# Side-chain replacements in a minibinder against SecB

The binder covers a mixed surface on the preprotein translocase subunit SecB from Bacteroidota: one face of a helix, a neighbouring strand and adjoining loops.

Target sequence: MENNKNNLESGFKINNLLLLESTFSRVINVTFDNPEVVQNIDVDVNVSVNENTVVVTEEIKYNQTFNEIQEVSAIIKMVGVFEKFGDSELDLENFGNINGAAIIFPYIREHLTNLTSKAGLGLIIIPPFNFTKKEK

Starting binder, 93 residues: SSSYIIEELAESLESDMELMKTYVLKIKDGDGSKVSKSKLRQVYDIFEEEISAVEFLIDINENYSGDSSLLRKLYKYKEFAEDMRNIVLSLIN

Computed backbone of the complex, before any changes:
């Protein structure tokens, strides 16, 4: 009974994915394996909708601090441009904040992991982020 | 062009998996006693996220283009991440 709904389901396509900002710095002597090291990750998502187009701008700020000294800092910002096709009852802004953001996040993680690896910091764990936020 | 972007995202995930694979295999083959269970759990969680990210790309590809070559690549990456997650789990336990 519900089998033919897949032929009529709305979908999204990805029209563009751009890196807007990539900044990274570290001090010469970074502190490792110390319980006083504080890692902070801030995620910011901005969504703009125009007709069938959803523009998702996602920024991640990473800071690593020891004794109030910022030893590692990074800002990665990306924009993804998505376009809806077909009929949809989905809230496009909600799509952008959840699905669009989730598409962009692993790309930002890989970029940051690449930077930290090249900076000689080894594997810095960027934890998964839950974009639903309703499940906190 | 969405197929191209999906492929770039998938290759970015695979690059991250390869870095973490190198880390996991060093632990498995030698010096696993020096790595905290907390760090192993974080690596496990990243593979869980990467599995979910690949599943999301599979859904988009199936709904949008149906590119069978890309789909095969995506399932290969999903299997890779699943295998690595299972290895990490065995190192935690």
């Amino acid at each position: 009974m519900e089998n033919n709904k897949n032929n009529l389901e709305s979908g999204f396509k990805i029209n563009n994915l751009l890196l807007l900002e990539s900044t990274f710095s570290r001090v010469i002597n970074v502190t490792f394996d110390n319980p006083e090291v504080v890692q902070n990750i801030d995620v910011d998502v901005n969504v703009s909708v125009n007709e069938n187009t959803v523009v998702v701008t996602e920024e991640i700020k990473y800071n690593q601090t020891f004794n109030e000294i910022q030893e590692v800092s990074a800002i990665i910002k990306m924009v993804g441009v998505f376009e809806k096709f077909g009929d949809s009852e989905l809230d496009l802004e909600n799509f952008g904040n959840i699905n669009g953001a989730a598409i962009i996040f692993p790309y930002i993680r890989e970029h940051l992991t690449n930077l930290t690896s090249k900076a000689g910091l080894g594997l810095i764990i960027i934890p998964p982020f839950n974009f639903t936020k309703k499940e906190k | 062009s969405s197929s191209y972007i999906i492929e770039e995202l998938a290759e970015s995930l695979e690059s991250d998996m390869e870095l973490m694979k190198t880390y996991v295999l060093k632990i498995k083959d030698g010096d696993g006693s020096k790595v905290s269970k907390s760090k192993l759990r974080q690596v496990y969680d990243i593979f869980e996220e990467e599995i979910s990210a690949v599943e999301f790309l599979i859904d988009i590809n199936e709904n949008y283009s149906g590119d069978s070559s890309l789909l095969r690549k995506l399932y290969k990456y999903k299997e890779f991440a699943e295998d690595m997650r299972n290895i990490v789990l065995s190192l935690i336990n």

The target's helix presents F105, P106, Y107, R109, E110 and T113, its strand presents K13 to L17, and a loop presents L123 to P128. The binder meets them mainly with helices 1 and 2. All structures and changes in binding reported here are predictions, not measurements. Each mutant is made from and compared with the template, the best design up to that point, and every replacement is in the binder.

## 1. E49A

Introduced into the template, E49A produces a predicted loss in binding. E49, in binder helix 2, lies against target F105 and P128 and forms a salt bridge with R109. Alanine has neither the charge nor the reach for this role, which may be why the mutant cannot be placed reliably on the target.

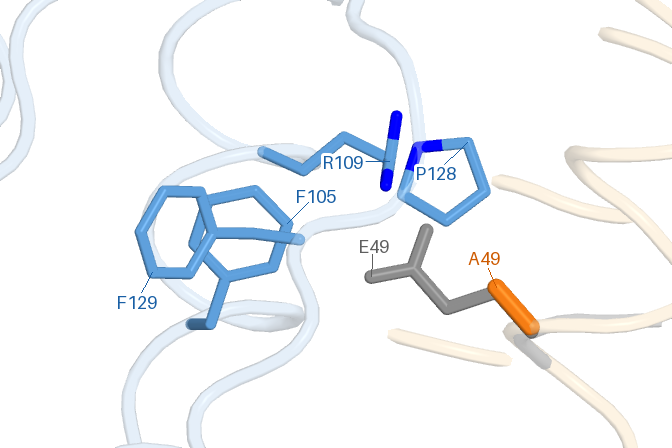
Close-up of E49A overlaid on the template's pose, with the old side chain gray, the new one orange and target F105, R109, P128 and F129 blue. Throughout, dashed lines are the polar contacts of just the one model drawn; the text counts only contacts that most of the models share.

## 2. V43M + E49R

V43M + E49R is a probable large impairment, and the mutant's pose is uncertain. V43, in helix 2, only grazes target L123 and I125. Arginine at 49 would put a positive charge beside target R109, trading attraction for repulsion. That is a plausible cause, although the two replacements are not separated.

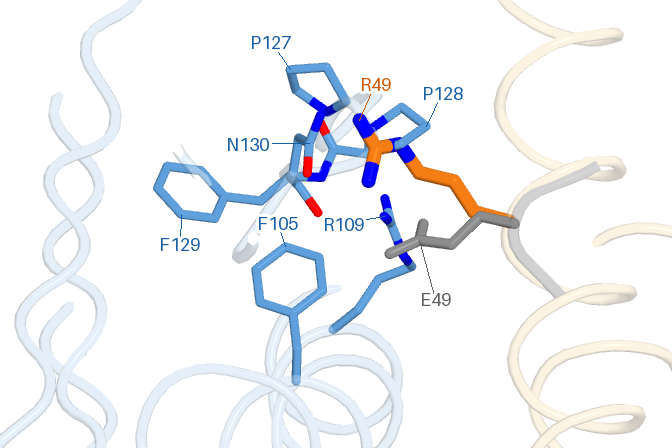
E49R overlaid on the template's pose, near target F105, R109 and P128.

## 3. I5M

With I5M, predicted affinity holds. Methionine in helix 1 covers the same target strand residues as isoleucine: I14, N15 and N16. Elsewhere, binder Q42 gains target P127 and binder I60 gains target I14, while binder Y64 loses target K13. The strand appears to accept either nonpolar shape, and the template is unchanged.

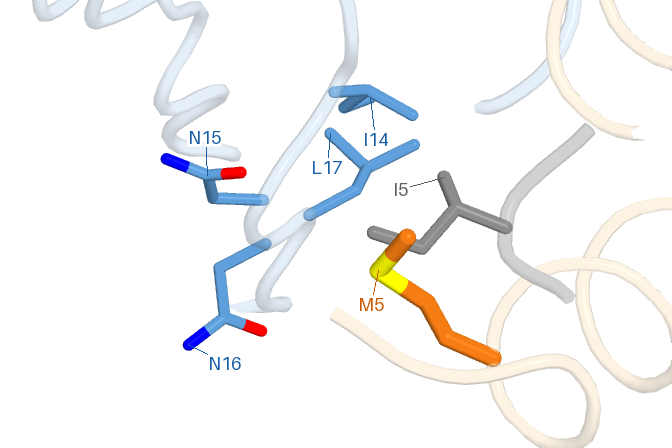
I5M beside target I14, N15, N16 and L17.

## 4. E8L + D45E

Computationally, the binder carrying E8L + D45E binds comparably to the template. Position 8, in helix 1, only brushes target Y107 with either side chain. Position 45, in helix 2, stays against target P128 when its acid is lengthened. Binder F56 picks up target F95, without evident benefit, and neither replacement is kept.

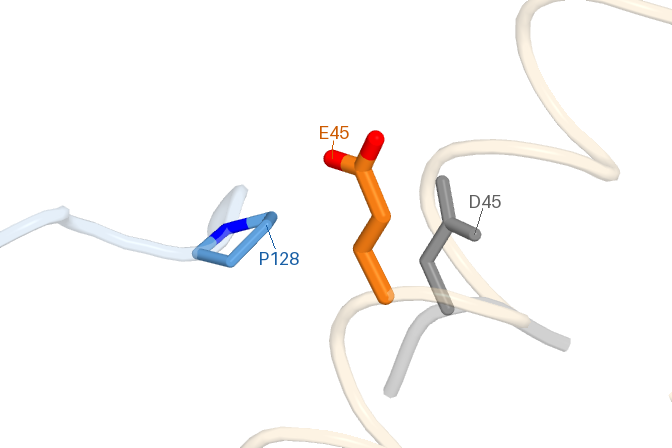
D45E next to target P128.

## 5. I46W

I46W, when placed in the template, shifts predicted binding sharply downward. I46, in helix 2, fits against target R109 and I125. The tryptophan mutant has no dependable pose, so its contacts are unknown, but the indole ring is probably too large for the space that isoleucine fills.

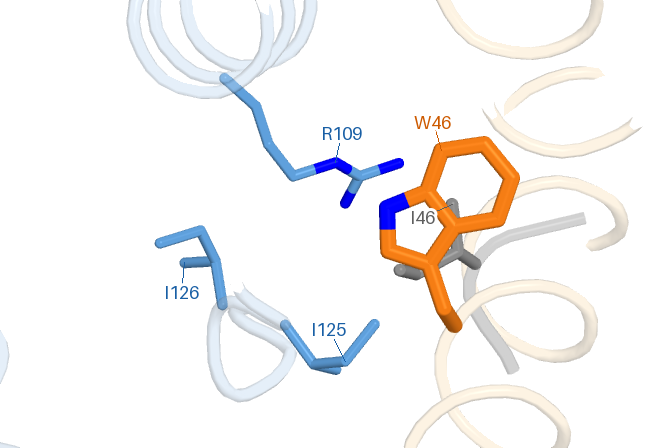
I46W with target R109, I125 and I126.

## 6. E49P

For mutant E49P, modelled binding is diminished and the pose is unresolved. Like alanine, proline cannot supply the salt bridge to target R109. It also lacks a backbone amide hydrogen and may distort helix 2, though the missing acid could be explanation enough.

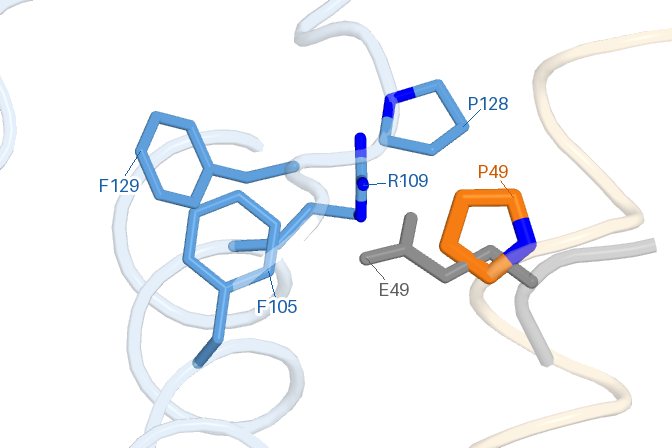
E49P overlaid on the template's pose, near target F105, R109, P128 and F129.

## 7. L19H

L19H produces a large predicted gain in binding. Both side chains rest on target T113 from helix 1. In helix 2, F56 gains target F95 and L57 gains target I103. Histidine may suit the polar neighbourhood of that threonine better than leucine, but no new hydrogen bond appears, and the contacts do not explain the size of the gain. This mutant becomes the template.

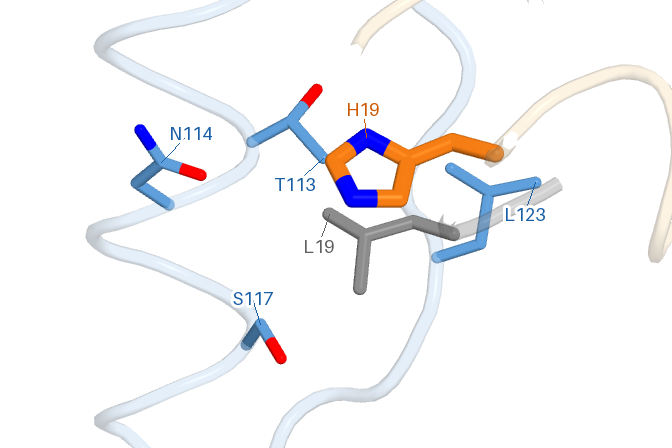
L19H with target T113, N114, S117 and L123.

## 8. E8Q + E49Y

For E8Q + E49Y, the prediction is a severe impairment. Position 8 remains at the margin of target Y107. In this template, E49 hydrogen-bonds to the backbone of target F129 as well as pairing with R109. Tyrosine gives up both, bonding instead to the backbone of target A102 and lying against F105 and P106. Binder L57 also loses target I103. The new contacts seem a poor exchange for the charge pair, although E8Q is not tested alone.

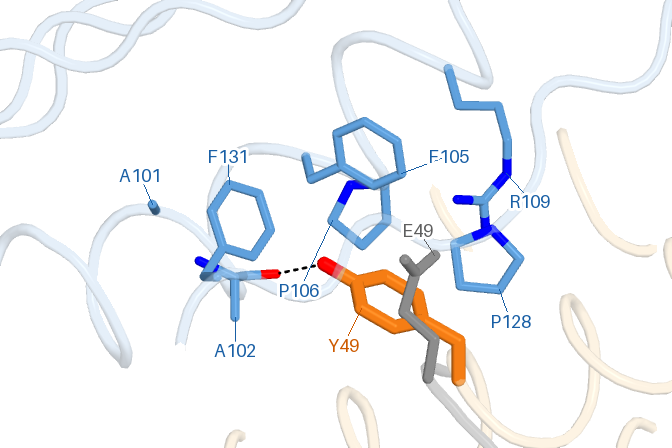
E49Y among target A102, F105, P106, R109 and P128.

## 9. L57E + I60Q

As a result of L57E + I60Q, predicted affinity decreases greatly, and no trustworthy pose emerges. In the template, these helix 2 residues cover target I103 and I14, respectively. Charged or polar groups would be costly to bury against two isoleucines, but the share of each replacement is unknown.

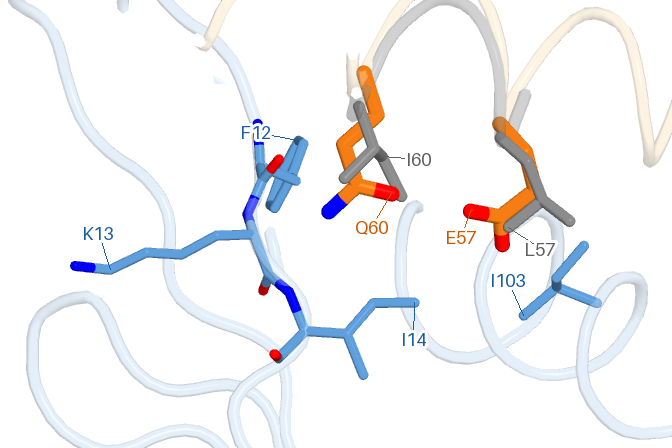
L57E + I60Q overlaid on the template's pose, near target F12, K13, I14 and I103.

## 10. S2N + E49A

In the model, the binder carrying S2N + E49A binds far less favorably than the template. S2, in the N-terminal loop, hydrogen-bonds to the backbone of target I14, whereas asparagine leans on target K13 instead. A49 makes no lasting contact. Binder E50 takes over the salt bridge with target R109, evidently without restoring binding. The result agrees with E49A alone, though S2N may add to the loss.

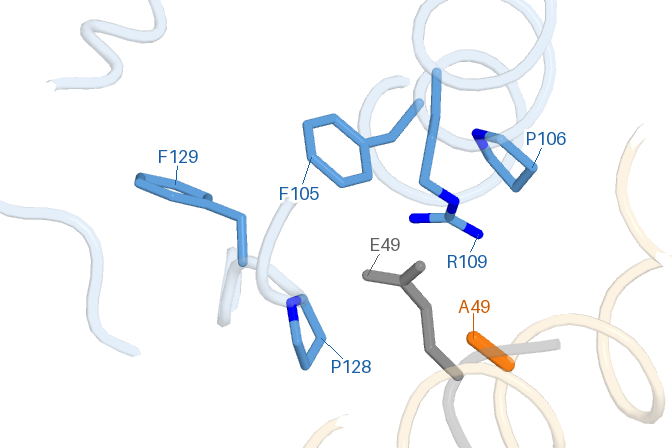
E49A with target F105, P106, R109, P128 and F129.

## 11. D16Y

D16Y moves predicted binding strongly in the unfavorable direction. D16, in helix 1, touches target R109 and E110 and forms a salt bridge with R109. Tyrosine lies on target E110 and T113, and the whole binder shifts. Binder S2 loses its hydrogen bond, S12 leaves target Y107, L13 moves from target P106 to Y107, and E50 pairs with target R109. The displacement suggests that the rigid ring is too bulky here.

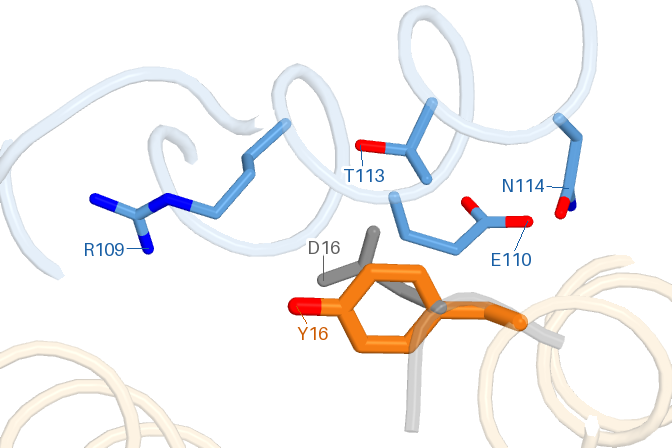
D16Y with target R109, E110, T113 and N114, the template overlaid on the new pose.

## 12. Y23K

In mutant Y23K, predicted binding is diminished. Lysine still reaches target L123 and I125 from helix 1, so the partners are unchanged. A flexible, charged chain probably covers these nonpolar loop residues less well than an aromatic ring.

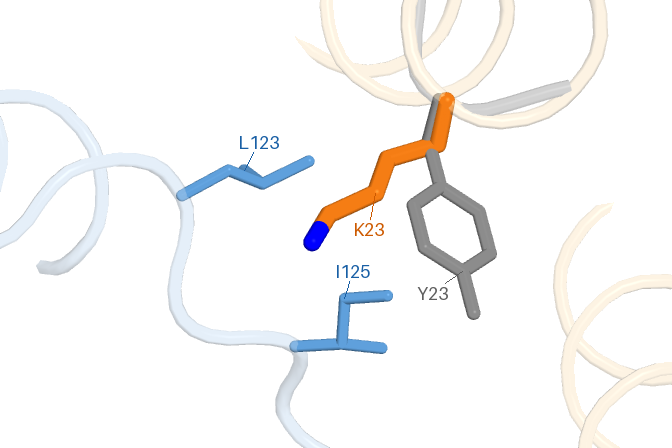
Y23K against target L123 and I125.

## 13. Q42L + Y64F

Introduced into the template, Q42L + Y64F produces a large computed gain in binding. Q42 only skims the target loop, whereas leucine settles on I125 and P127. Farther along helix 2, F64 keeps tyrosine's contact with target K13 and adds F85. Binder L9 and F56 gain target I14, and binder L13 gains target Y107. Binder S2 loses its hydrogen bond, and I5 withdraws from target I14 and N15.

Both replacements remove polar groups near nonpolar target side chains, a likely benefit that cannot be assigned to either alone. Both enter the template.

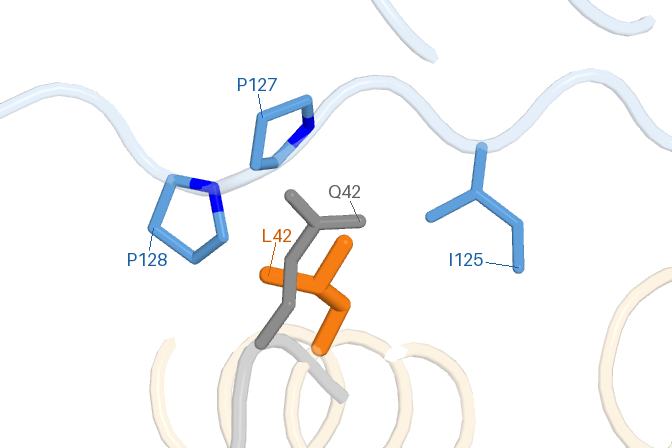
Q42L with target I125, P127 and P128.

## 14. L42V + D45W + F56W

L42V + D45W + F56W, all in helix 2, is expected to impair binding heavily. The shorter valine keeps target P127 but loses I125. W45 stays on target P128, while W56 retains target I14 and I103 and adds F82. Reduced coverage of the loop or crowding by either tryptophan could be responsible.

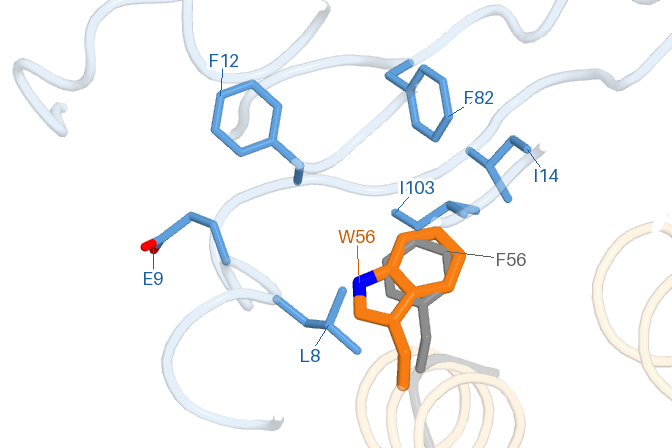
F56W among target L8, F12, I14, F82 and I103.

## 15. S2K

With S2K, computed affinity decreases steeply. In this template, serine has only a glancing contact with target K13. Lysine is similarly marginal at target I14 and N15, and binder I5 regains target N15. Repulsion from target K13 is conceivable, but these small contact changes do not account for the loss.

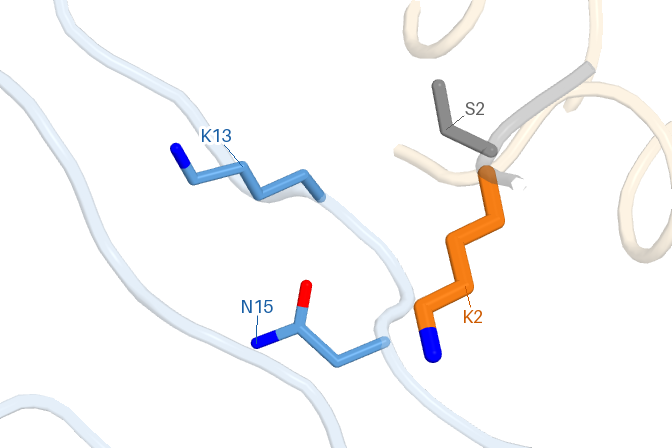
S2K near target K13 and N15.

## 16. L9G + E62W

Computationally, the binder carrying L9G + E62W binds much worse than the template and lacks a well-defined pose. L9, in helix 1, fills the space among target I14, L17 and Y107, while E62, in helix 2, has no persistent target contact. Glycine would empty this hydrophobic site and loosen the helix, making it the likelier cause, though E62W is not excluded.

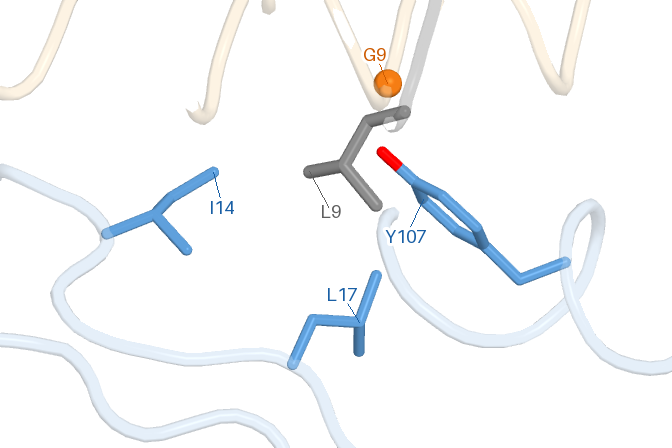
L9G with target I14, L17 and Y107.

## 17. L9M

L9M, when placed in the template, leaves predicted binding about where it was. Methionine meets the same target I14, L17 and Y107, suggesting that the site needs nonpolar bulk more than leucine's particular branching. The template stays as it is.

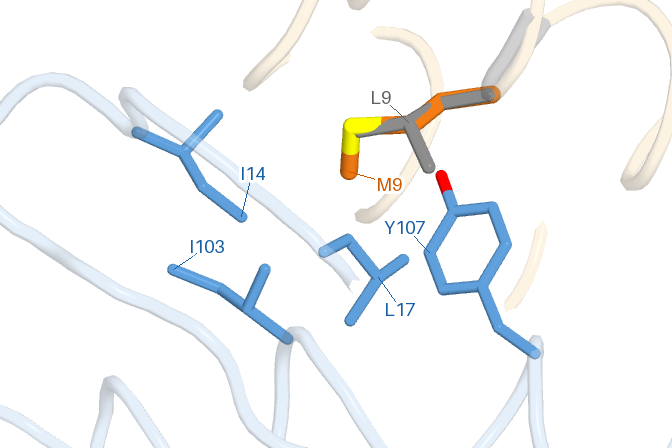
L9M with target I14, L17, I103 and Y107.

## 18. I5L + L9M + D16L

For mutant I5L + L9M + D16L, predicted binding is enhanced. L5 spans target I14, N15 and N16, where the template's isoleucine reaches only N16. M9 keeps leucine's partners. D16, which in this template touches only target E110, gives way to a leucine covering R109, E110 and T113. Binder L13 loses target P106.

Leucine at 16 may cover the nonpolar parts of these side chains without tyrosine's bulk, and it removes an acid beside target E110. Since L9M alone is neutral, the gain plausibly involves position 5, position 16 or both. All three replacements are carried forward.

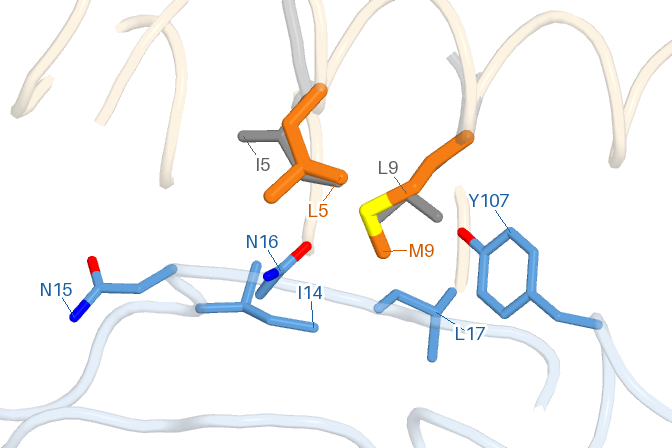
I5L + L9M against target I14, N15, N16, L17 and Y107.

## 19. Y23F + S52I

Y23F + S52I produces no net change in predicted binding. Phenylalanine keeps target L123 and I125, so the tyrosine hydroxyl appears dispensable. Position 52, in helix 2, makes no sustained target contact with either side chain. Neither replacement is adopted.

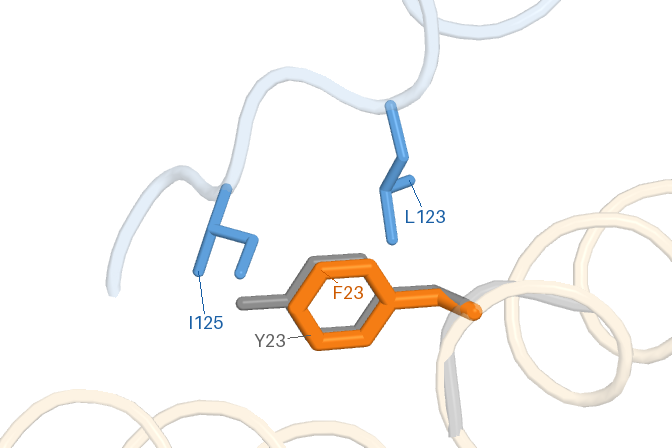
Y23F against target L123 and I125.

## The resulting design and the target's preferences

The best design is mutant 18, which carries I5L + L9M + D16L + L19H + Q42L + Y64F relative to the start. It is predicted to bind far better than the starting binder, and its interface is modelled with confidence.

Final sequence: SSSYLIEEMAESLESLMEHMKTYVLKIKDGDGSKVSKSKLRLVYDIFEEEISAVEFLIDINENFSGDSSLLRKLYKYKEFAEDMRNIVLSLIN

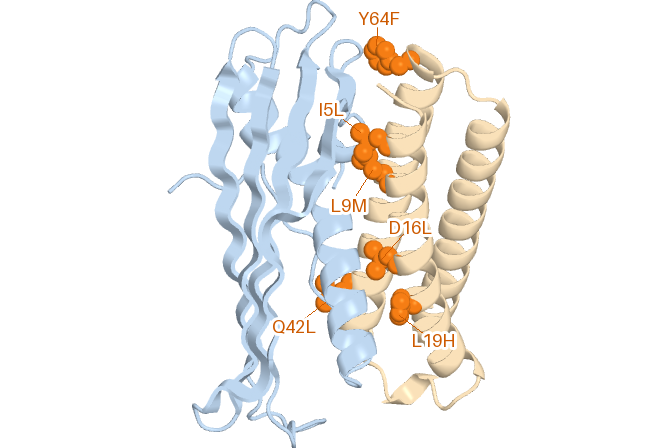
The whole final complex, with the target pale blue, the binder pale orange and the side chains that differ from the start as orange spheres.

The predictions favor one well-placed charge pair within a largely nonpolar interface. That pair joins binder E49 to target R109, and every mutant lacking this glutamate fares worse. On the same target helix, they favor histidine at binder position 19 against T113 and, as part of a combination, leucine at 16 across R109, E110 and T113.

Along the target strand and nearby I103 and Y107, the favored side chains are medium-sized and nonpolar at binder positions 5, 9, 57 and 60, with phenylalanine at 56 and 64. On the target loop from L123 to P128, they are an aromatic ring at 23, leucine at 42 and isoleucine at 46. The evidence for 42, 56, 57, 60 and 64 comes only from combined replacements.

The predictions argue against large rings at 16 and 46, lysine at 2 and 23 and, less directly, glycine at 9 or polar groups at 57 and 60. They favor side chains sized to the available space, with the glutamate at 49 left in place.